The target is a TfoX C-terminal domain-containing protein from Alphaproteobacteria, and the sequence used may be a single domain of it. Its binding site spans several helices and their adjoining loops, mixing nonpolar surface with acidic and basic side chains.

Target sequence: MSDLETLPNIGKVLARRLQTAGIGSSAELRRLGDAAAFRRLRAVLPDDACVSTRLALAGAVRGVRWHDLDPALRQKLAAEAKAPS

Starting antibody Fv: VH: QVQLQQSGPRLVRPSQTLSLTCAISGDSISSSTASWSWIRQSPSRGLEWLGRTWRKDTWYNDYAVSVKSRITVNPDTSRNQFTLQLNSVTPEDTALYYCARTGGYGPGGKNTLFDYWGQGTLVTVSS VL: QSALTQPASVSGSPGQSITISCTGTDSDFGFYWGVNWYQQHPDKAPKVLLYEDSQRPSGVSSRFSGSKSGNTASLTISGLQAEDQADYHCSSLTIDSLFVFGGGTKLTVL

Modelled complex:
Amino acid sequence: MSDLETLPNIGKVLARRLQTAGIGSSAELRRLGDAAAFRRLRAVLPDDACVSTRLALAGAVRGVRWHDLDPALRQKLAAEAKAPS
Amino acid sequence: QVQLQQSGPRLVRPSQTLSLTCAISGDSISSSTASWSWIRQSPSRGLEWLGRTWRKDTWYNDYAVSVKSRITVNPDTSRNQFTLQLNSVTPEDTALYYCARTGGYGPGGKNTLFDYWGQGTLVTVSS
Amino acid sequence: QSALTQPASVSGSPGQSITISCTGTDSDFGFYWGVNWYQQHPDKAPKVLLYEDSQRPSGVSSRFSGSKSGNTASLTISGLQAEDQADYHCSSLTIDSLFVFGGGTKLTVL
Repeated sequence: MSDLETLPNIGKVLARRLQTAGIGSSAELRRLGDAAAFRRLRAVLPDDACVSTRLALAGAVRGVRWHDLDPALRQKLAAEAKAPS
Repeated sequence: QVQLQQSGPRLVRPSQTLSLTCAISGDSISSSTASWSWIRQSPSRGLEWLGRTWRKDTWYNDYAVSVKSRITVNPDTSRNQFTLQLNSVTPEDTALYYCARTGGYGPGGKNTLFDYWGQGTLVTVSS
Repeated sequence: QSALTQPASVSGSPGQSITISCTGTDSDFGFYWGVNWYQQHPDKAPKVLLYEDSQRPSGVSSRFSGSKSGNTASLTISGLQAEDQADYHCSSLTIDSLFVFGGGTKLTVL
């Protein structure tokens, strides 16, 4: 059982996706950073999951709920995640 | 034009496996921009999304928490179809079952829409 | 036990306007890709009515409009017609990108 689910915004589904992508702990996720973790996940996610995943990871690495991210950062990350890969 | 055609038995006994098939025409199950879902509808619970499959480098699945321990959604690329298997059914699983596509084409993507639906299959679970 | 709350029924007369609400319990309600609406006539599959809160697909009348404020999305139907009598369903994504639906609203046109 990994400690990923102790981070904000990370439930069972996202934790499993991170583990499958080789990111098995909160320490590994923080070391890698949310942008790099997202790039790994994006290759395998359905397109509709990209926005929520990007915001979840940004909040998790920063120790906050995604709603509490800086509004400008949230908007920027959401727009980038909507763009085709 | 995309069409989804469902097939499968309409009566299933408790404890058995409910199995349904959704055949796709006008699109490929391997489309990298689509995902393929099963949704059910009952008077008491309304519409309930069950799970999906999609293709990227390999096949992936997401399942609703309420059924995750019992559900499998599988693609069949040679027949351009996908299946639902729901194990250990009870009368609570009696519902009208739909298959549906999410995604499609167009700028900006309609990635969260169930834009094409099968005709529905009423499955009754009883002895 | 729907994740999203809708009134069970609404009614209106031809020519009137009505509004159907859809309320989520979490601050993530509709944040990622907005709220989608589906129209379902008896014995038929649901069909897309609105997406991303307010966007109409080709072929959907401008009498259908949508909005979202806070945790509540609204579908408004203006100039009610007999053919609008149907069930209406809202949906959105969770943070785990799982789909959830409202309980549905039966619209009766009197």

The structures here are computed, so every effect on binding is a prediction rather than a measurement. Numbering runs sequentially along each chain, not by an antibody scheme. Binder residues are labelled heavy-chain or light-chain, and all others belong to the target. Each trial modifies the baseline, the best design so far.

## Trial 1: light-chain 31

Glycine goes in place of light-chain Phe31, which rests against the target's Leu55, Trp66 and Arg74. The variant's predicted affinity comes out ahead, and it becomes the baseline.

The glycine only grazes Ser52 and Trp66, but its neighbours gain backbone hydrogen bonds: light-chain Gly30 to Trp66 and light-chain Tyr32 to Ser52. Removing the ring probably lets the loop settle against the target, outweighing a few contacts lost elsewhere.

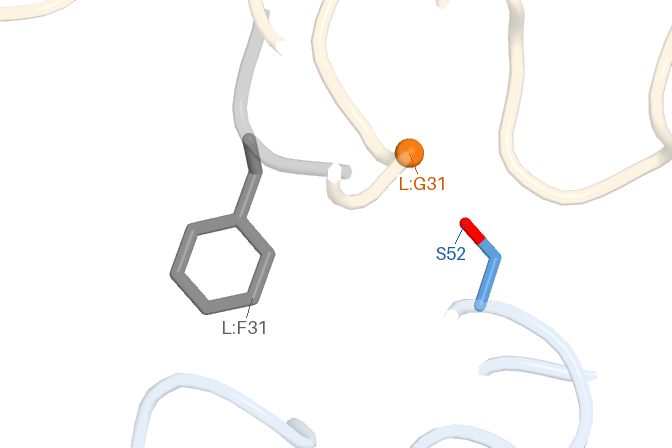
Glycine in place of light-chain Phe31 near Ser52, with the old side chain gray, the new residue orange and the target blue. Each close-up shows one of several predicted models, with close polar atoms joined by dashes; the description keeps to bonds found in a majority of the models.

## Trial 2: heavy-chain 56, light-chain 33

Arginine goes in place of heavy-chain Lys56, which touches Ala43 and Val44 and forms a salt bridge with Asp47. Alanine goes in place of light-chain Trp33, which contacts Val51, Lys82 and the Asp48 backbone. The computed call: far worse.

The variant cannot be placed reliably on the target. Since arginine keeps the charge, the missing tryptophan ring is the likelier cause, but neither swap is isolated.

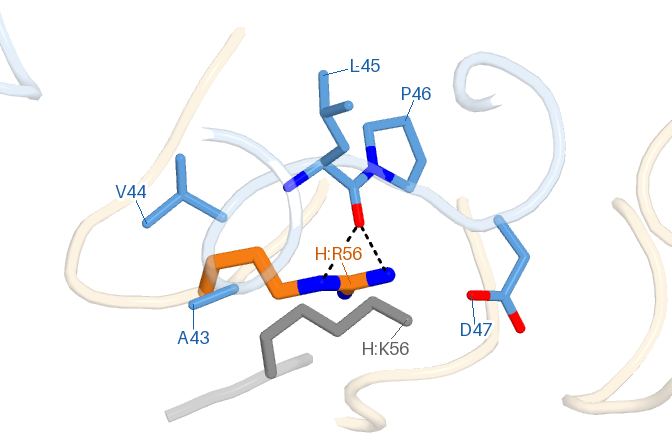
Arginine in place of heavy-chain Lys56, with Ala43, Val44 and Asp47.

## Trial 3: heavy-chain 56 and 112

This trial puts leucine in place of heavy-chain Lys56, the partner of Asp47, and asparagine in place of heavy-chain Thr112, which brushes Asp48. The predicted effect on binding is a large reduction.

No dependable binding arrangement emerges. Leucine cannot form the salt bridge, though either swap could be responsible.

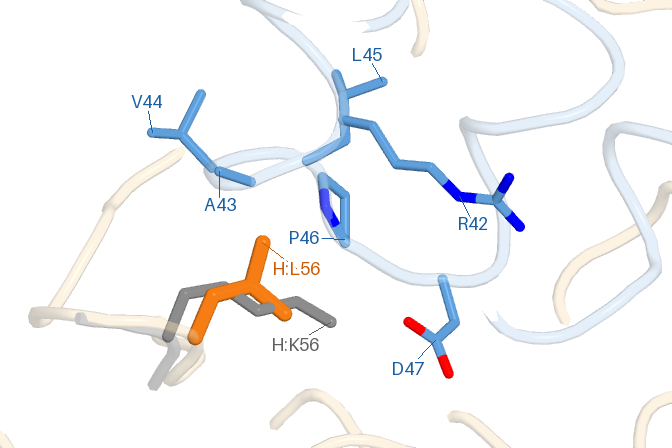
Leucine in place of heavy-chain Lys56, with Ala43, Val44 and Asp47.

## Trial 4: heavy-chain 105 and 110, light-chain 32

Glycine goes in place of heavy-chain Tyr105, which touches Asp47 and Lys82, and arginine in place of heavy-chain Lys110, which has no steady contact. Glutamate goes in place of light-chain Tyr32, which lies against Val51, Ser52, Leu55, Trp66, Ala78 and Lys82. The modelled interaction benefits, and all three swaps enter the baseline.

The glutamate touches Val51 and Leu55 and hydrogen-bonds to Trp66 and Lys82, while neither new heavy-chain residue holds a steady contact. An acid may suit the nearby basic side chains, but the credit cannot be divided.

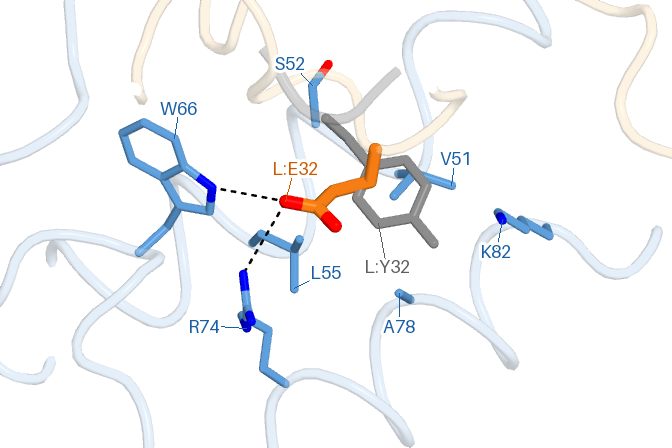
Glutamate in place of light-chain Tyr32, with Val51, Leu55, Trp66, Arg74 and Lys82.

## Trial 5: heavy-chain 52

Heavy-chain Arg52 rests on Pro46 and pairs with Asp48, close to the like charge of Arg17. With tyrosine in its place, predicted binding goes down sharply.

The complex no longer takes a well-defined shape. The salt bridge to Asp48 appears to be worth much more than any relief from repulsion by Arg17.

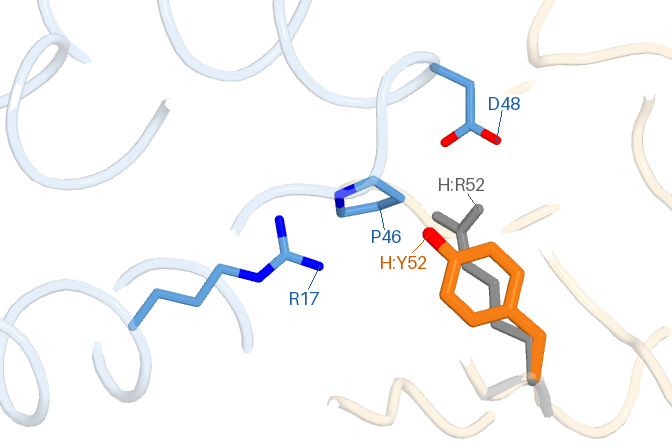
Tyrosine in place of heavy-chain Arg52, with Arg17, Pro46 and Asp48.

## Trial 6: light-chain 97

Alanine goes in place of light-chain Ser97, which hydrogen-bonds to Ser52 in the current baseline. The variant shows a large loss of predicted affinity.

Alanine touches Ala49 but has no hydroxyl to offer, and neighbouring light-chain Asp96 loses its hydrogen bonds to the Val13 and Leu14 backbone. The serine probably helps hold this whole stretch of loop in position.

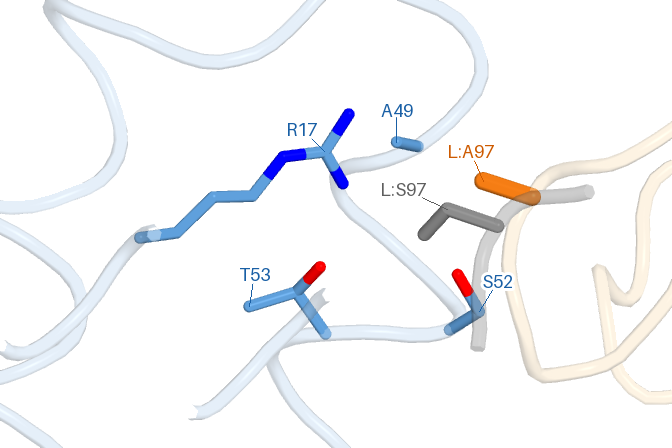
Alanine in place of light-chain Ser97, with Arg17, Ala49 and Ser52.

## Trial 7: heavy-chain 108, light-chain 29

Tyrosine goes in place of heavy-chain Gly108 and isoleucine in place of light-chain Phe29. Neither original residue touches the target steadily. Set against the baseline, predicted affinity comes out far ahead, and both swaps are carried forward.

The tyrosine makes no lasting contact and the isoleucine only skims Trp66, so their own contacts do not explain the gain. Elsewhere, heavy-chain Ser35 gains a hydrogen bond to Asp48 while light-chain Trp33 loses its bond to that residue's backbone, suggesting that the loops reseat.

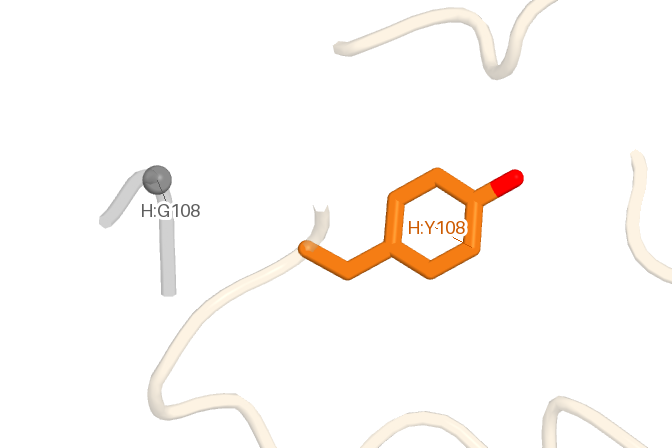
Tyrosine in place of heavy-chain Gly108, with no target residue near enough to draw.

## Trial 8: heavy-chain 61 and 110, light-chain 97

Glutamine goes in place of heavy-chain Asn61, which grazes Arg16, and aspartate in place of heavy-chain Arg110, now bonded to Asp47 and the Ala83 backbone. Leucine goes in place of light-chain Ser97, now hydrogen-bonded to Arg17. The call on predicted binding: far worse.

No reliable pose forms. Putting an acid beside Asp47 and removing the serine hydroxyl are both plausible causes.

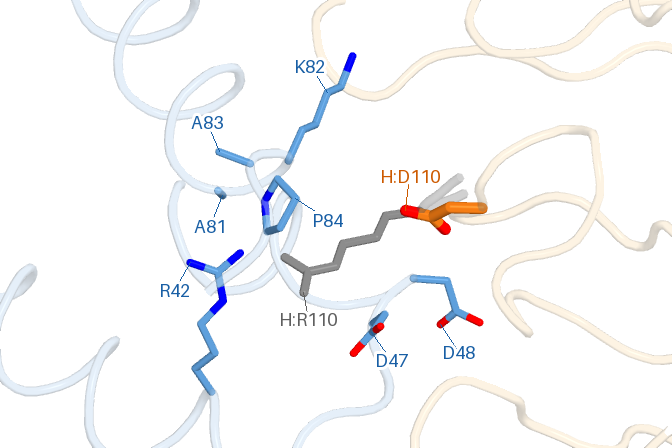
Aspartate in place of heavy-chain Arg110, with Arg42, Asp47 and Ala83.

## Trial 9: heavy-chain 60, light-chain 97

The swaps are valine in place of heavy-chain Tyr60, which leans on Val44, and arginine in place of light-chain Ser97, the partner of Arg17. Their computed effect on binding is a steep reduction.

The binder's placement is uncertain. Arginine may crowd and repel Arg17, and valine may fall short of Val44, but the two effects are not separated.

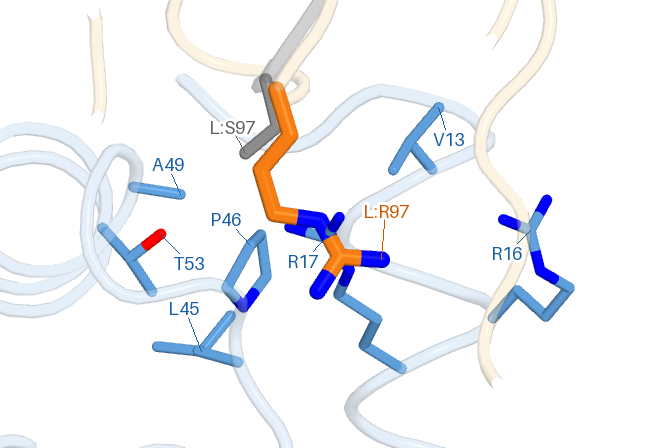
Arginine in place of light-chain Ser97, with Val13, Arg16, Arg17 and Ala49.

## Trial 10: light-chain 99

Tyrosine goes in place of light-chain Phe99, which only just reaches Asp48. The modelled interaction suffers.

The tyrosine presses against Asp48 and hydrogen-bonds to it, so the contacts do not explain the loss. Asp48 already has heavy-chain partners, and another bond may not repay the cost of burying a hydroxyl.

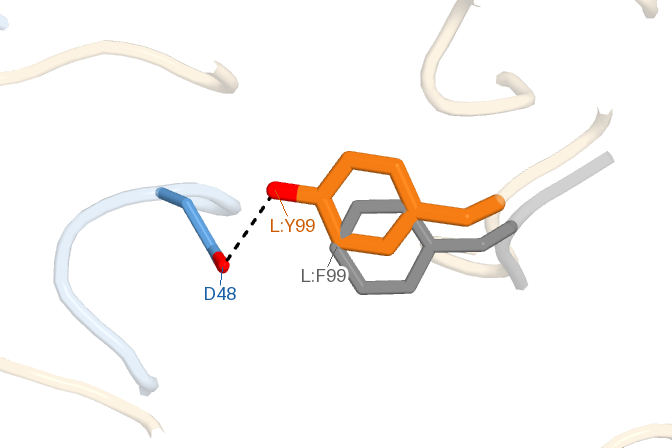
Tyrosine in place of light-chain Phe99, with Asp48.

## Trial 11: light-chain 32

Light-chain Glu32 now touches Ala78 and forms a salt bridge with Arg74. Put phenylalanine in its place, and expected binding drops a long way.

The ring lies against Leu55 and Trp66 instead. Light-chain Asp26 loses Trp66 and His67, and light-chain Trp33 loses Leu55. The added nonpolar contact apparently cannot make up for the charge pair and the disturbed neighbours.

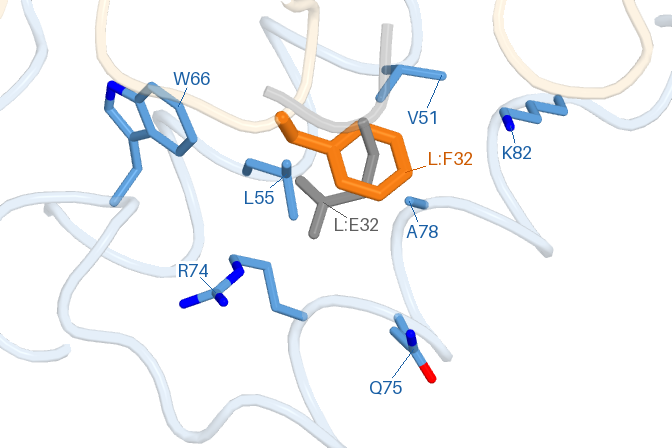
Phenylalanine in place of light-chain Glu32, with Leu55, Trp66, Arg74 and Ala78.

## Trial 12: light-chain 96

Leucine goes in place of light-chain Asp96, which hydrogen-bonds to the backbone of Gly11, Lys12, Val13 and Leu14. Compared with the baseline, this binder shows a large loss of computed affinity.

Leucine makes only glancing contact with Asn9, Gly11 and Val13. A target helix begins here, and its exposed backbone NH groups probably favor a carboxylate, whose bonds a hydrocarbon cannot replace.

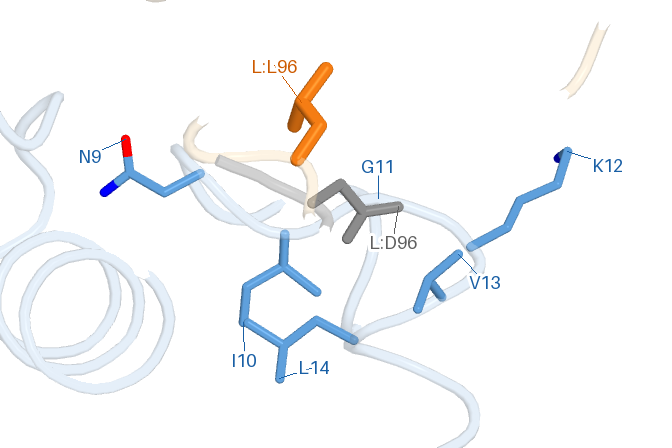
Leucine in place of light-chain Asp96, with Asn9 through Leu14.

## Trial 13: heavy-chain 57

Leucine goes in place of heavy-chain Asp57, which brushes Val44. Predicted affinity comes out about even, and the baseline stays.

The leucine settles against Val44, and heavy-chain Lys56 gains a hydrogen bond to the Leu45 backbone. The position seems tolerant, with little reward for extra contact.

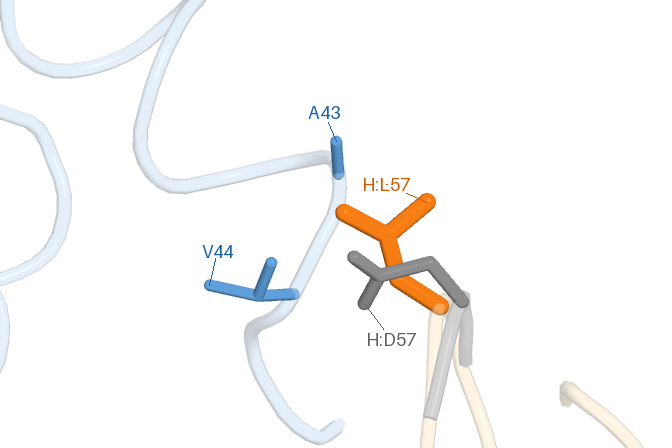
Leucine in place of heavy-chain Asp57, with Ala43 and Val44.

## Trial 14: light-chain 33

Glycine goes in place of light-chain Trp33, which now covers Val51, Ser52, Leu55 and Trp66. The computed call: far worse.

Only a faint contact with Val51 remains, and light-chain Glu32 no longer lies against Arg74. This largely nonpolar patch probably needs a broad side chain to cover it.

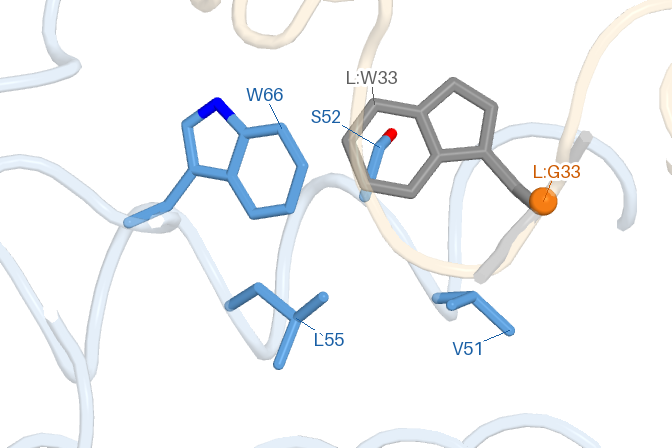
Glycine in place of light-chain Trp33, with Val51, Ser52, Leu55 and Trp66.

## Trial 15: light-chain 32, 54 and 97

Glycine goes in place of light-chain Glu32, the partner of Arg74, and alanine in place of light-chain Ser97, the partner of Arg17. Aspartate goes in place of light-chain Ser54, which has no steady contact. The predicted effect is a large reduction in binding.

The modelled complex is too uncertain to read. The alanine swap was costly alone in trial 6, and losing the salt bridge may compound it. The aspartate's role is unknown.

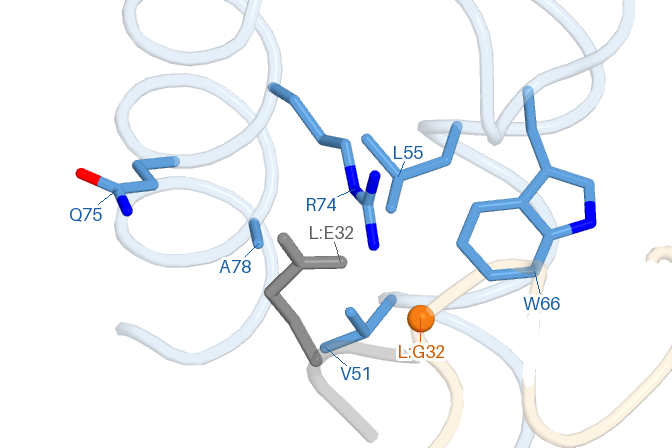
Glycine in place of light-chain Glu32, with Trp66, Arg74 and Ala78.

## Trial 16: light-chain 31 and 96

Isoleucine goes in place of light-chain Gly31, which skims Trp66 and Arg74, and asparagine in place of light-chain Asp96, which holds the backbone from Gly11 to Leu14. The modelled interaction suffers badly.

Isoleucine rests on Trp66. Asparagine still touches Gly11 and Val13 but hydrogen-bonds only to Leu14. A neutral amide may be a poor substitute for the carboxylate, although renewed bulk at light-chain position 31 could also contribute.

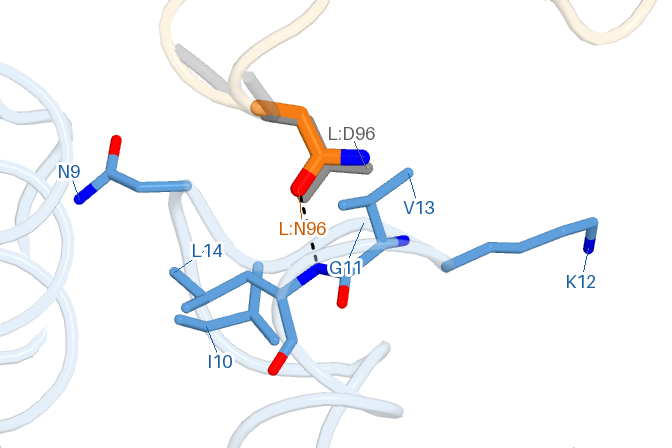
Asparagine in place of light-chain Asp96, with Asn9 through Leu14.

## Trial 17: heavy-chain 110, light-chain 32 and 97

This trial puts phenylalanine in place of heavy-chain Arg110, glycine in place of light-chain Glu32 and glutamine in place of light-chain Ser97. The originals pair with Asp47, Arg74 and Arg17, respectively. With these swaps, predicted binding goes down steeply.

Phenylalanine touches Asp47, Cys50 and Lys82, glycine grazes Trp66, and glutamine hydrogen-bonds to Thr53. The lost salt bridges probably matter, but no single swap can be blamed.

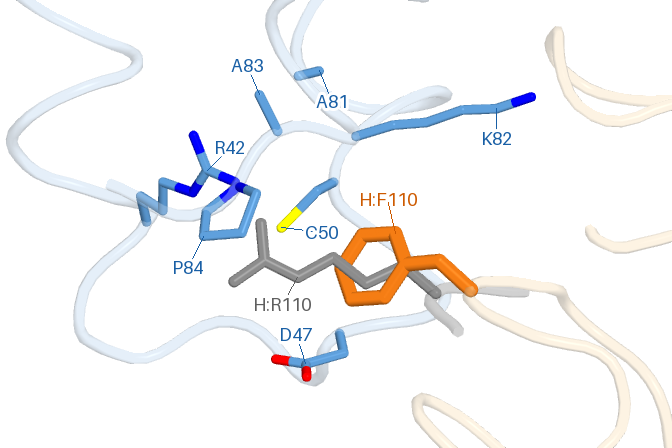
Phenylalanine in place of heavy-chain Arg110, with Asp47, Cys50 and Lys82.

## Trial 18: light-chain 33

Phenylalanine goes in place of light-chain Trp33, which spans Val51, Ser52, Leu55 and Trp66. Against the baseline, the variant shows a loss of predicted affinity.

The smaller ring keeps Val51, Ser52 and Trp66 but misses Leu55. The loss is milder than with glycine, suggesting that coverage of this patch is what counts.

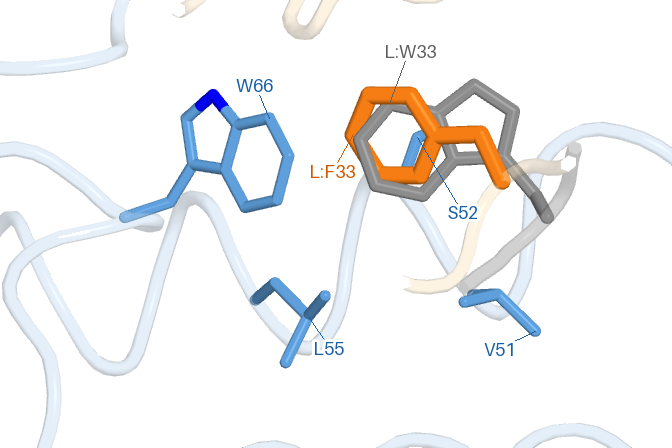
Phenylalanine in place of light-chain Trp33, with Val51, Ser52, Leu55 and Trp66.

## The resulting design

The best design overall is that of trial 7, with a confidently modelled interface and predicted binding far better than the start. It carries heavy-chain Gly105, Tyr108 and Arg110, and light-chain Ile29, Gly31 and Glu32.

Its sequence: VH: QVQLQQSGPRLVRPSQTLSLTCAISGDSISSSTASWSWIRQSPSRGLEWLGRTWRKDTWYNDYAVSVKSRITVNPDTSRNQFTLQLNSVTPEDTALYYCARTGGGGPYGRNTLFDYWGQGTLVTVSS VL: QSALTQPASVSGSPGQSITISCTGTDSDIGGEWGVNWYQQHPDKAPKVLLYEDSQRPSGVSSRFSGSKSGNTASLTISGLQAEDQADYHCSSLTIDSLFVFGGGTKLTVL

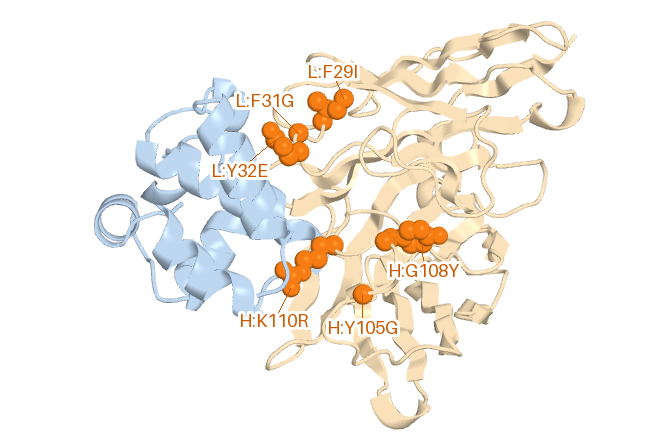
The whole final complex, with the target pale blue, the binder pale orange and the side chains that differ from the start as orange spheres.

## What the target wants

In the light chain, the predictions favor an acid at position 32 facing the target's Arg74, and tryptophan at 33 to cover Val51, Leu55 and Trp66. They also favor light-chain Asp96 against the backbone from Gly11 to Leu14, with the small hydroxyl of light-chain Ser97 beside it. Glycine is preferred to phenylalanine at light-chain 31.

In the heavy chain, they favor positive charge facing the target's Asp47 and Asp48. The case is clearest for heavy-chain Arg52, since heavy-chain Lys56 and Arg110 change only alongside other swaps. Heavy-chain Tyr108 and light-chain Ile29 are favored as a pair, despite little direct contact.

The predictions argue against trading these salt bridges and hydrogen bonds for nonpolar contact, shrinking light-chain Trp33, or adding a hydroxyl to light-chain Phe99.